# A Minibinder for a Putative Addiction Module Antidote Protein

The target is a putative addiction module antidote protein from Bifidobacteriaceae, or possibly one domain of it.

Target sequence: MVKTREFDIQNYLTDPESIIYFLNAALEANDAHFFTQALGEVAKSEGMTKLAQRSGIPRESLYQILSGKGNPRLDTLMRVLDNLGFSLSLRPLEENEEETSKDHKNKEGIVYKEPAYA

Starting binder: SEVIEEIRKIFEENPEPFFKLLILSDGTRLILIRSSNGRYVIQLIKGGTVYRISSSDLEKALKSLEEILEEQ

Modelled complex:
Amino acid sequence: MVKTREFDIQNYLTDPESIIYFLNAALEANDAHFFTQALGEVAKSEGMTKLAQRSGIPRESLYQILSGKGNPRLDTLMRVLDNLGFSLSLRPLEENEEETSKDHKNKEGIVYKEPAYA
Amino acid sequence: SEVIEEIRKIFEENPEPFFKLLILSDGTRLILIRSSNGRYVIQLIKGGTVYRISSSDLEKALKSLEEILEEQ
């Protein structure tokens, strides 16, 4: 039986692994406004005032930038990520780095797998 | 399965973009995402592995989830 409880995400973004898993899931959605909104949730969990102090971005500006309604510049997003302790990296879409020529899953759902750390 | 049907209902009953955290009865955490560009993302941790499912087709995403949940 599935419990369909909607949790306050702030109660689950207190642990570094949960934060990075959440941000990576949001990136997988490939939606810039959604990602900035997800970053906003992480910024709230870390403390918006602390982030403002470390980044030099006024707190009210952070709320606007990370609301999902703004369109922040790339350098702003990278600065926010850096001050949260994260960096961006790139991964090929729907292709893996296998050298073999068989890839029969391009048109199905994609399952990405990585090790988890407790 | 019962889990798959519940998750299908969540996506079908919430057509606007959202993210939700669910906890299954065995403690497994799921992240469900529906993006504004029509993508479905389901992420879970099982057996020390992070699985991140992505598709524009809900049924394909649910099939992948079902296969993962049925793994031993």

The 72-residue binder has two helices and four strands. Strand 1 lies along the target's N-terminal segment, strand 4 pairs with its C-terminal segment, and the strands between face the helical surface around target Tyr21, Ala25 and Phe34. All structures and binding outcomes here are computed, not measured. Mutations are made in the binder, each time on the current lead.

## 1. V3M/L21Y

Binder Val3 touches target Val2, and binder Leu21 rests against target Phe7 and Tyr12. The mutant is predicted to perform on par with the starting design, which remains the lead. Both replacements keep these partners. The tyrosine adds contact with target Ile9 and a backbone hydrogen bond to Phe7, without evident benefit.

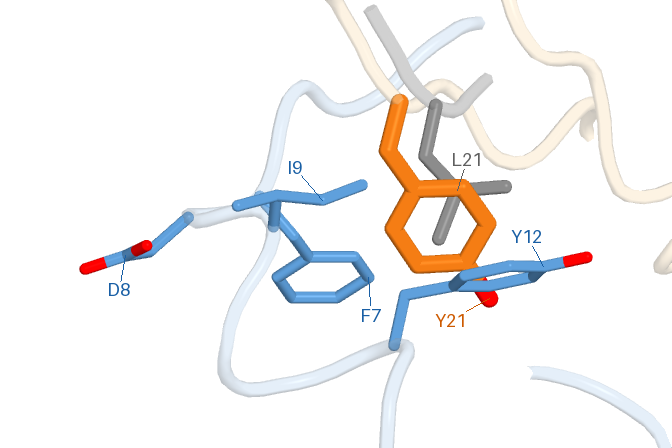
L21Y beside target Phe7, Ile9 and Tyr12, with the old side chain gray, the new one orange and target residues blue. Only one of the repeated predictions is pictured each time, with dashes for its possible hydrogen bonds; the text goes by what most predictions agree on, which may be fewer bonds.

## 2. L21V/S35A/S36T

Binder Leu21 again changes, along with Ser35, which touches target Asp31, and Ser36, which hydrogen-bonds to it. Predicted binding is enhanced, and this becomes the current lead. Valine keeps the leucine's partners and gains the same backbone bond that tyrosine did. Alanine reaches target Phe34, while threonine retains only the backbone bond to Asp31. Closer nonpolar packing around Phe34 may help, but no mutation is isolated.

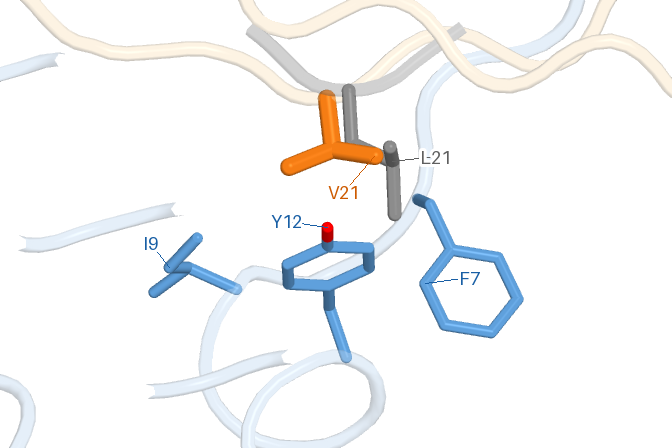
L21V near target Phe7, Ile9 and Tyr12.

## 3. V50F/R52T/I68R

Binder Val50 and Arg52 pair through their backbones with target Glu114 and Tyr112, and the arginine forms a salt bridge to Glu114. Binder Ile68 grazes target Val111. Modelled binding goes down. The pose shifts, pairing strand 4 with target Lys102 and His104, while the new arginine meets target Asp103. These contacts apparently cannot replace the original pairing and salt bridge.

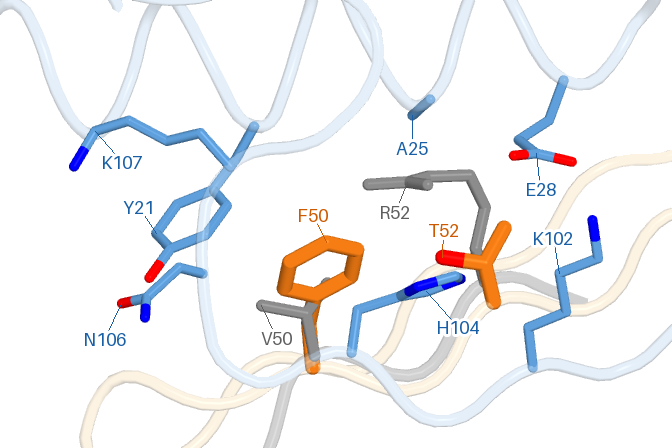
R52T and V50F with target Tyr21, Glu28, Lys102 and His104.

## 4. R29H/V41S

Binder Arg29 lies against target Tyr12, and binder Val41 against target Ala25, Glu28 and Ala29. Grafting on these mutations greatly loosens the predicted grip, and no reliable pose emerges. A hydroxyl may suit the alanine-rich patch poorly, though shortening the arginine could also be responsible.

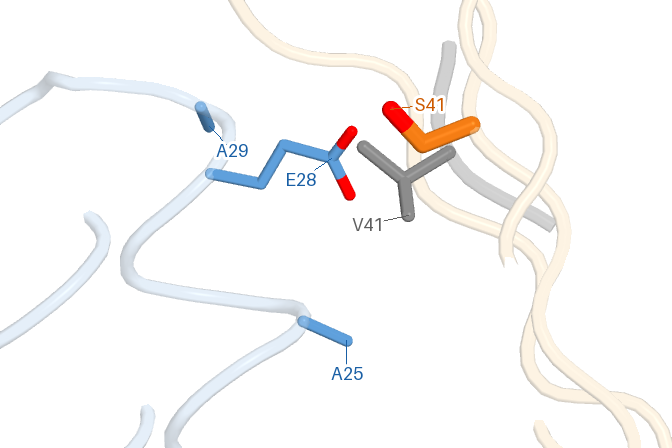
V41S near target Ala25, Glu28 and Ala29.

## 5. A35E/Q43S

Binder Ala35 sits against target Asp31 and Phe34. Binder Gln43 touches target Ala25 and Tyr21, hydrogen-bonding to the latter's backbone. The computed verdict is severe impairment, with no dependable placement. Glutamate would bring bulk and negative charge beside Asp31, a plausible cause that cannot be separated from Q43S.

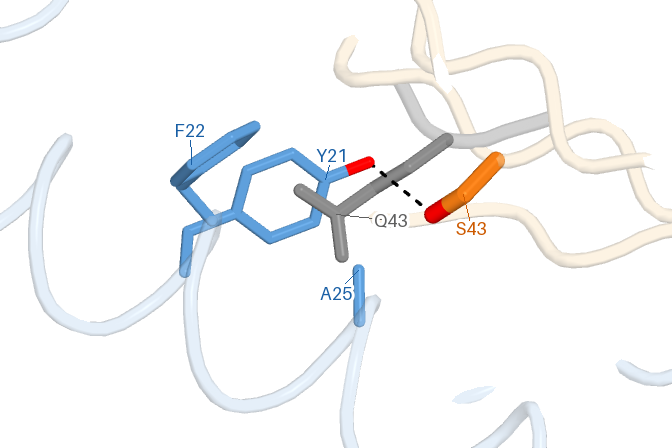
Q43S near target Tyr21, Phe22 and Ala25.

## 6. E2D/A35H/G48W

Binder Glu2 brushes target Val2, Ala35 adjoins target Asp31 and Phe34, and Gly48 makes a backbone bond with target Ala116. The mutant is expected to bind far less strongly, and its position is unresolved. Histidine may crowd its site, or the loop may need glycine's flexibility.

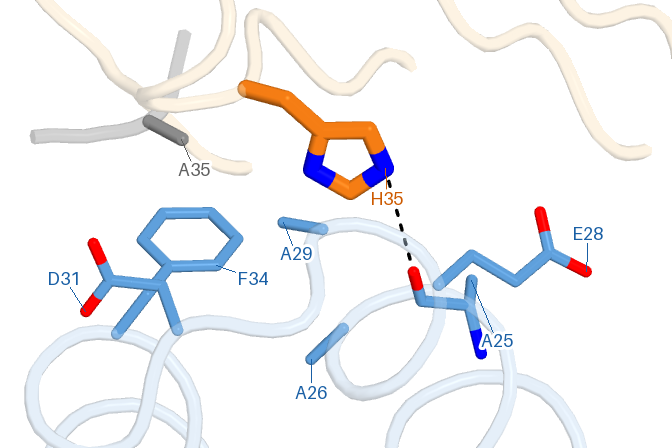
A35H among target Ala26, Ala29, Asp31 and Phe34.

## 7. T49P/Y51M/K63M

Binder Thr49 skims the target's C-terminal segment, Tyr51 rests on target Lys113, and Lys63 grazes target Lys107 and Glu108. The mutant is predicted to perform worse than the current lead. Met51 keeps the Lys113 contact and Met63 has no steady partner, while the backbone bond from binder Gly48 to target Ala116 disappears. Proline may distort the start of strand 4.

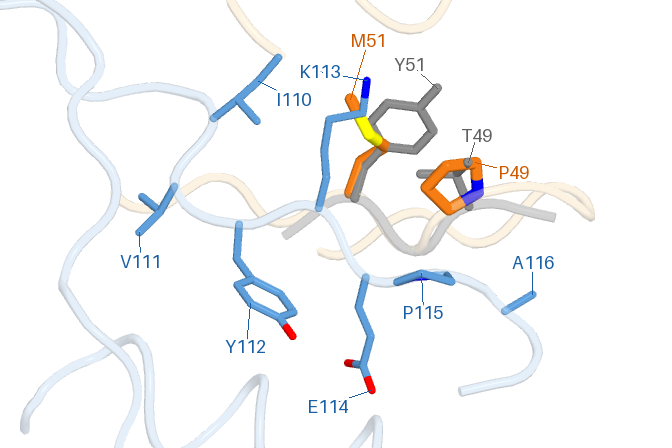
Y51M and T49P along target Ile110 to Ala116.

## 8. E6K/F19S

Binder Glu6 hydrogen-bonds to target Thr4, and binder Phe19 contacts target Phe22, Phe34, Gln37, Ala38 and Glu41. Predicted binding is enhanced, making this the current lead. Lysine preserves the Thr4 bond, while serine keeps only Phe22. The contacts do not explain the gain, although a positive charge may suit the neighborhood of target Glu6.

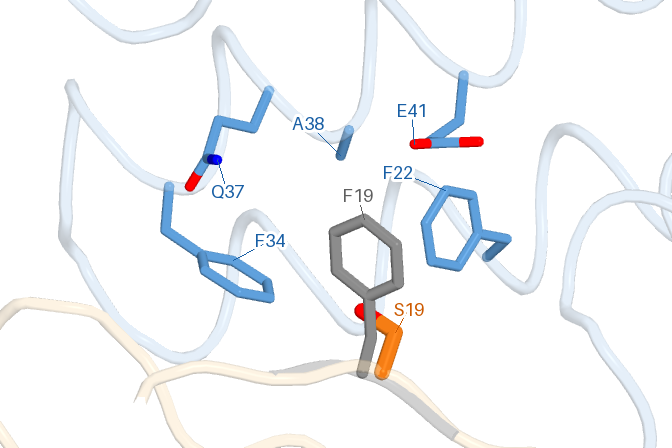
F19S near target Phe22, Phe34, Gln37, Ala38 and Glu41.

## 9. K60I/S64K

Binder Lys60 lies against target Lys107 and Glu108, and both it and binder Ser64 hydrogen-bond to the backbone of target Gly109. Modelled binding stays put. Isoleucine makes only glancing contact, and the new lysine touches target Gly109 and Val111. Both hydrogen bonds go, suggesting that they are dispensable or offset.

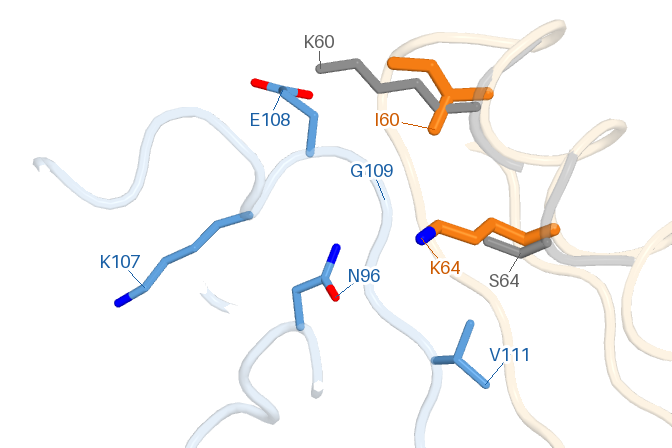
K60I and S64K near target Lys107, Glu108, Gly109 and Val111.

## 10. E2D/R34H/A35F

Binder Glu2 contacts target Met1 and Val2, Arg34 grazes target Phe34, and Ala35 meets Asp31 and Phe34. These mutations sharply loosen the predicted grip, leaving no trustworthy pose. Glutamate, histidine and phenylalanine at position 35 now share this result, which points to limited room. Each comes with other mutations, however, twice including E2D.

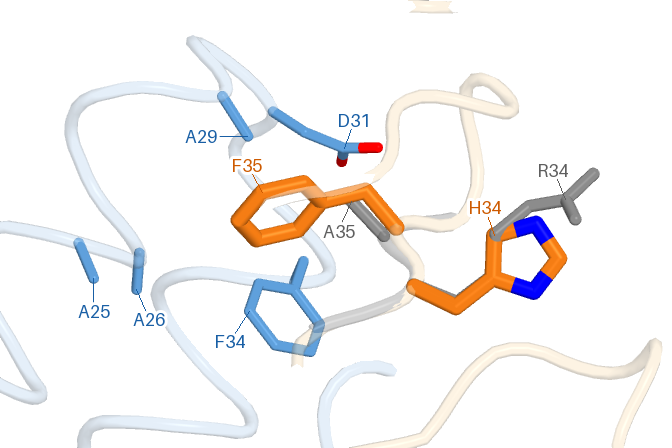
A35F and R34H near target Ala29, Asp31 and Phe34.

## 11. S25D/Y40L/T49W

Binder Ser25 makes a backbone bond with target Lys3, Tyr40 has no steady partner, and Thr49 lightly touches the C-terminal segment. The computed verdict is no change. Aspartate contacts Lys3, leucine remains unengaged, and tryptophan lies across target Lys113, Glu114 and Pro115. Binder Val50 loses its packing against Glu114, perhaps offsetting the added surface.

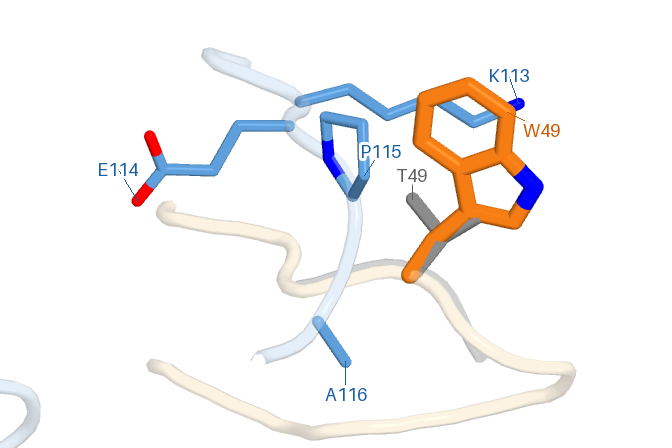
T49W beside target Lys113, Glu114, Pro115 and Ala116.

## 12. S25D/T49W

The same two replacements, at binder Ser25 by target Lys3 and Thr49 by target Lys113, are tested with Tyr40 intact. The mutant is expected to bind about as strongly as the current lead. Tryptophan packs as before, and aspartate touches Lys3 without a salt bridge. Y40L therefore seems not to have masked a gain.

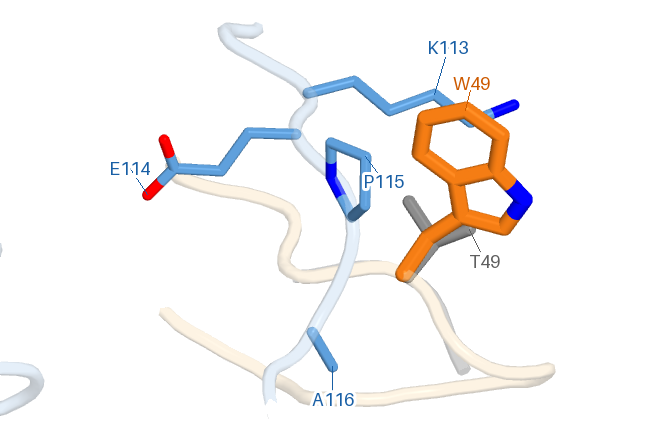
T49W alongside target Lys113 to Ala116.

## 13. K60L/A61V

Binder Lys60 contacts target Lys107 through Gly109, and binder Ala61 just reaches Gly109. Predicted performance is on par with the current lead. Leucine retains only target Glu108, and valine finds no lasting partner. This polar target loop seems to offer little to greasier side chains.

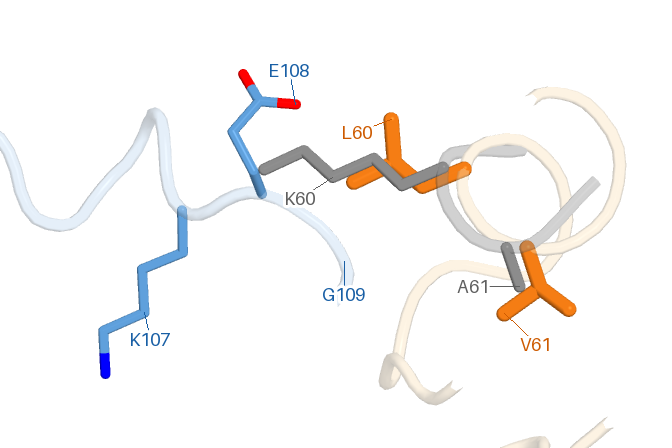
K60L and A61V near target Lys107, Glu108 and Gly109.

## 14. T36N/K60I/S64K

Binder Thr36 touches target His33 and bonds through its backbone to Asp31, while Lys60 and Ser64 bond to target Gly109. Modelled binding is essentially unaffected. Asparagine keeps the backbone bond and exchanges His33 for packing on Asp31 and Phe34. The other mutations behave much as in mutant 9, so position 36 appears tolerant.

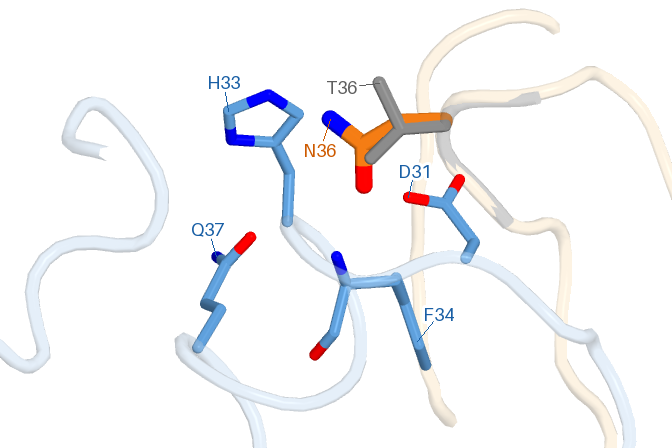
T36N near target Asp31, His33, Phe34 and Gln37.

## 15. S25D/Q43A/T49W

Binder Ser25 and Thr49, beside target Lys3 and Lys113, change together with Gln43, which contacts target Tyr21 and Ala25. Predicted binding goes up, and all three are carried into the current lead. Aspartate and tryptophan pack as before, alanine merely grazes Ala25, and binder Lys6 gains a salt bridge to target Glu6.

Comparison with mutant 12 credits Q43A, at least in this background. Removing a long polar side chain may let the sheet settle against the target helix, despite the lost hydrogen bond. This also makes A35E the likelier culprit in mutant 5.

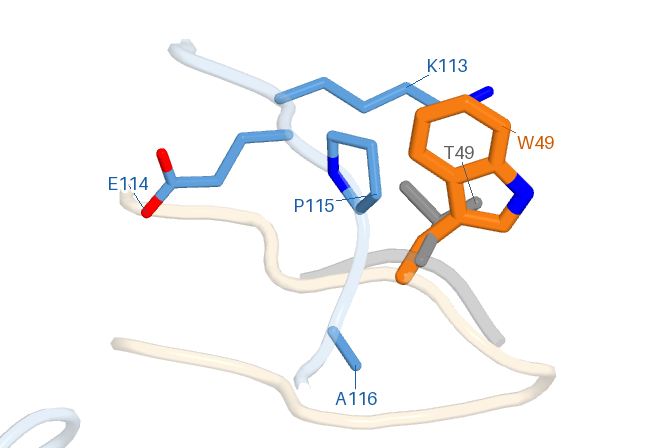
T49W next to target Lys113, Glu114 and Pro115.

## 16. E12R/K60I

Binder Glu12 has no steady target partner, and Lys60 adjoins target Lys107 through Gly109. Grafting on this pair leaves the predicted grip unchanged, so the current lead stands. Arginine remains unengaged, and isoleucine keeps the Lys107 and Glu108 contacts without the Gly109 bond. Neither charge appears important.

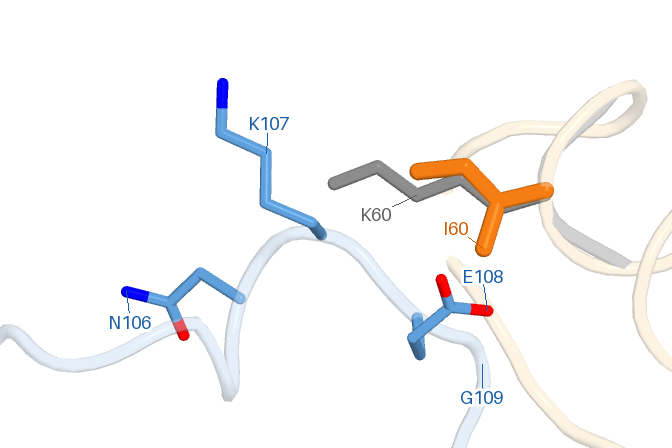
K60I near target Lys107, Glu108 and Gly109.

## What the target favors

The best design is mutant 15, carrying E6K/F19S/L21V/S25D/S35A/S36T/Q43A/T49W. It is predicted to bind far better than the start, with a confidently modelled interface.

Final binder: SEVIEKIRKIFEENPEPFSKVLILDDGTRLILIRATNGRYVIALIKGGWVYRISSSDLEKALKSLEEILEEQ

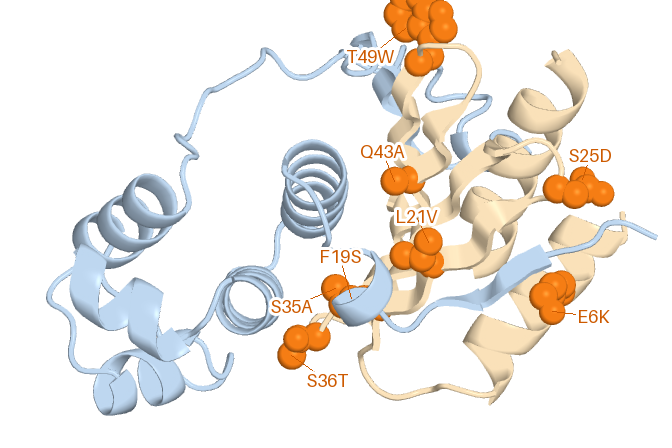
The final complex, with the target pale blue, the binder pale orange and side chains that differ from the start as orange spheres.

The predictions favor backbone pairing along both edges of the sheet. Binder positions 21, 23 and 25 hold target Phe7, Arg5 and Lys3, while positions 48, 50, 52 and 54 hold the target's C-terminal segment. Binder Arg52 adds salt bridges to target Glu28 and Glu114, and binder Lys6 and Lys20 meet target Glu6.

Between these edges, the models favor nonpolar packing by binder Val21, Ile31, Ile33, Val41 and Val50 against the target's aromatic residues and alanines. Small side chains suit positions 35 and 43, and serine suffices at 19. Positions 36, 60 and 64 tolerate change without predicted gain.

The main things to avoid are bulk or negative charge at binder position 35, serine at 41, proline at 49, and replacement of Arg29, Gly48, Val50 or Arg52. Each of these cautions is an inference from mutants carrying several changes.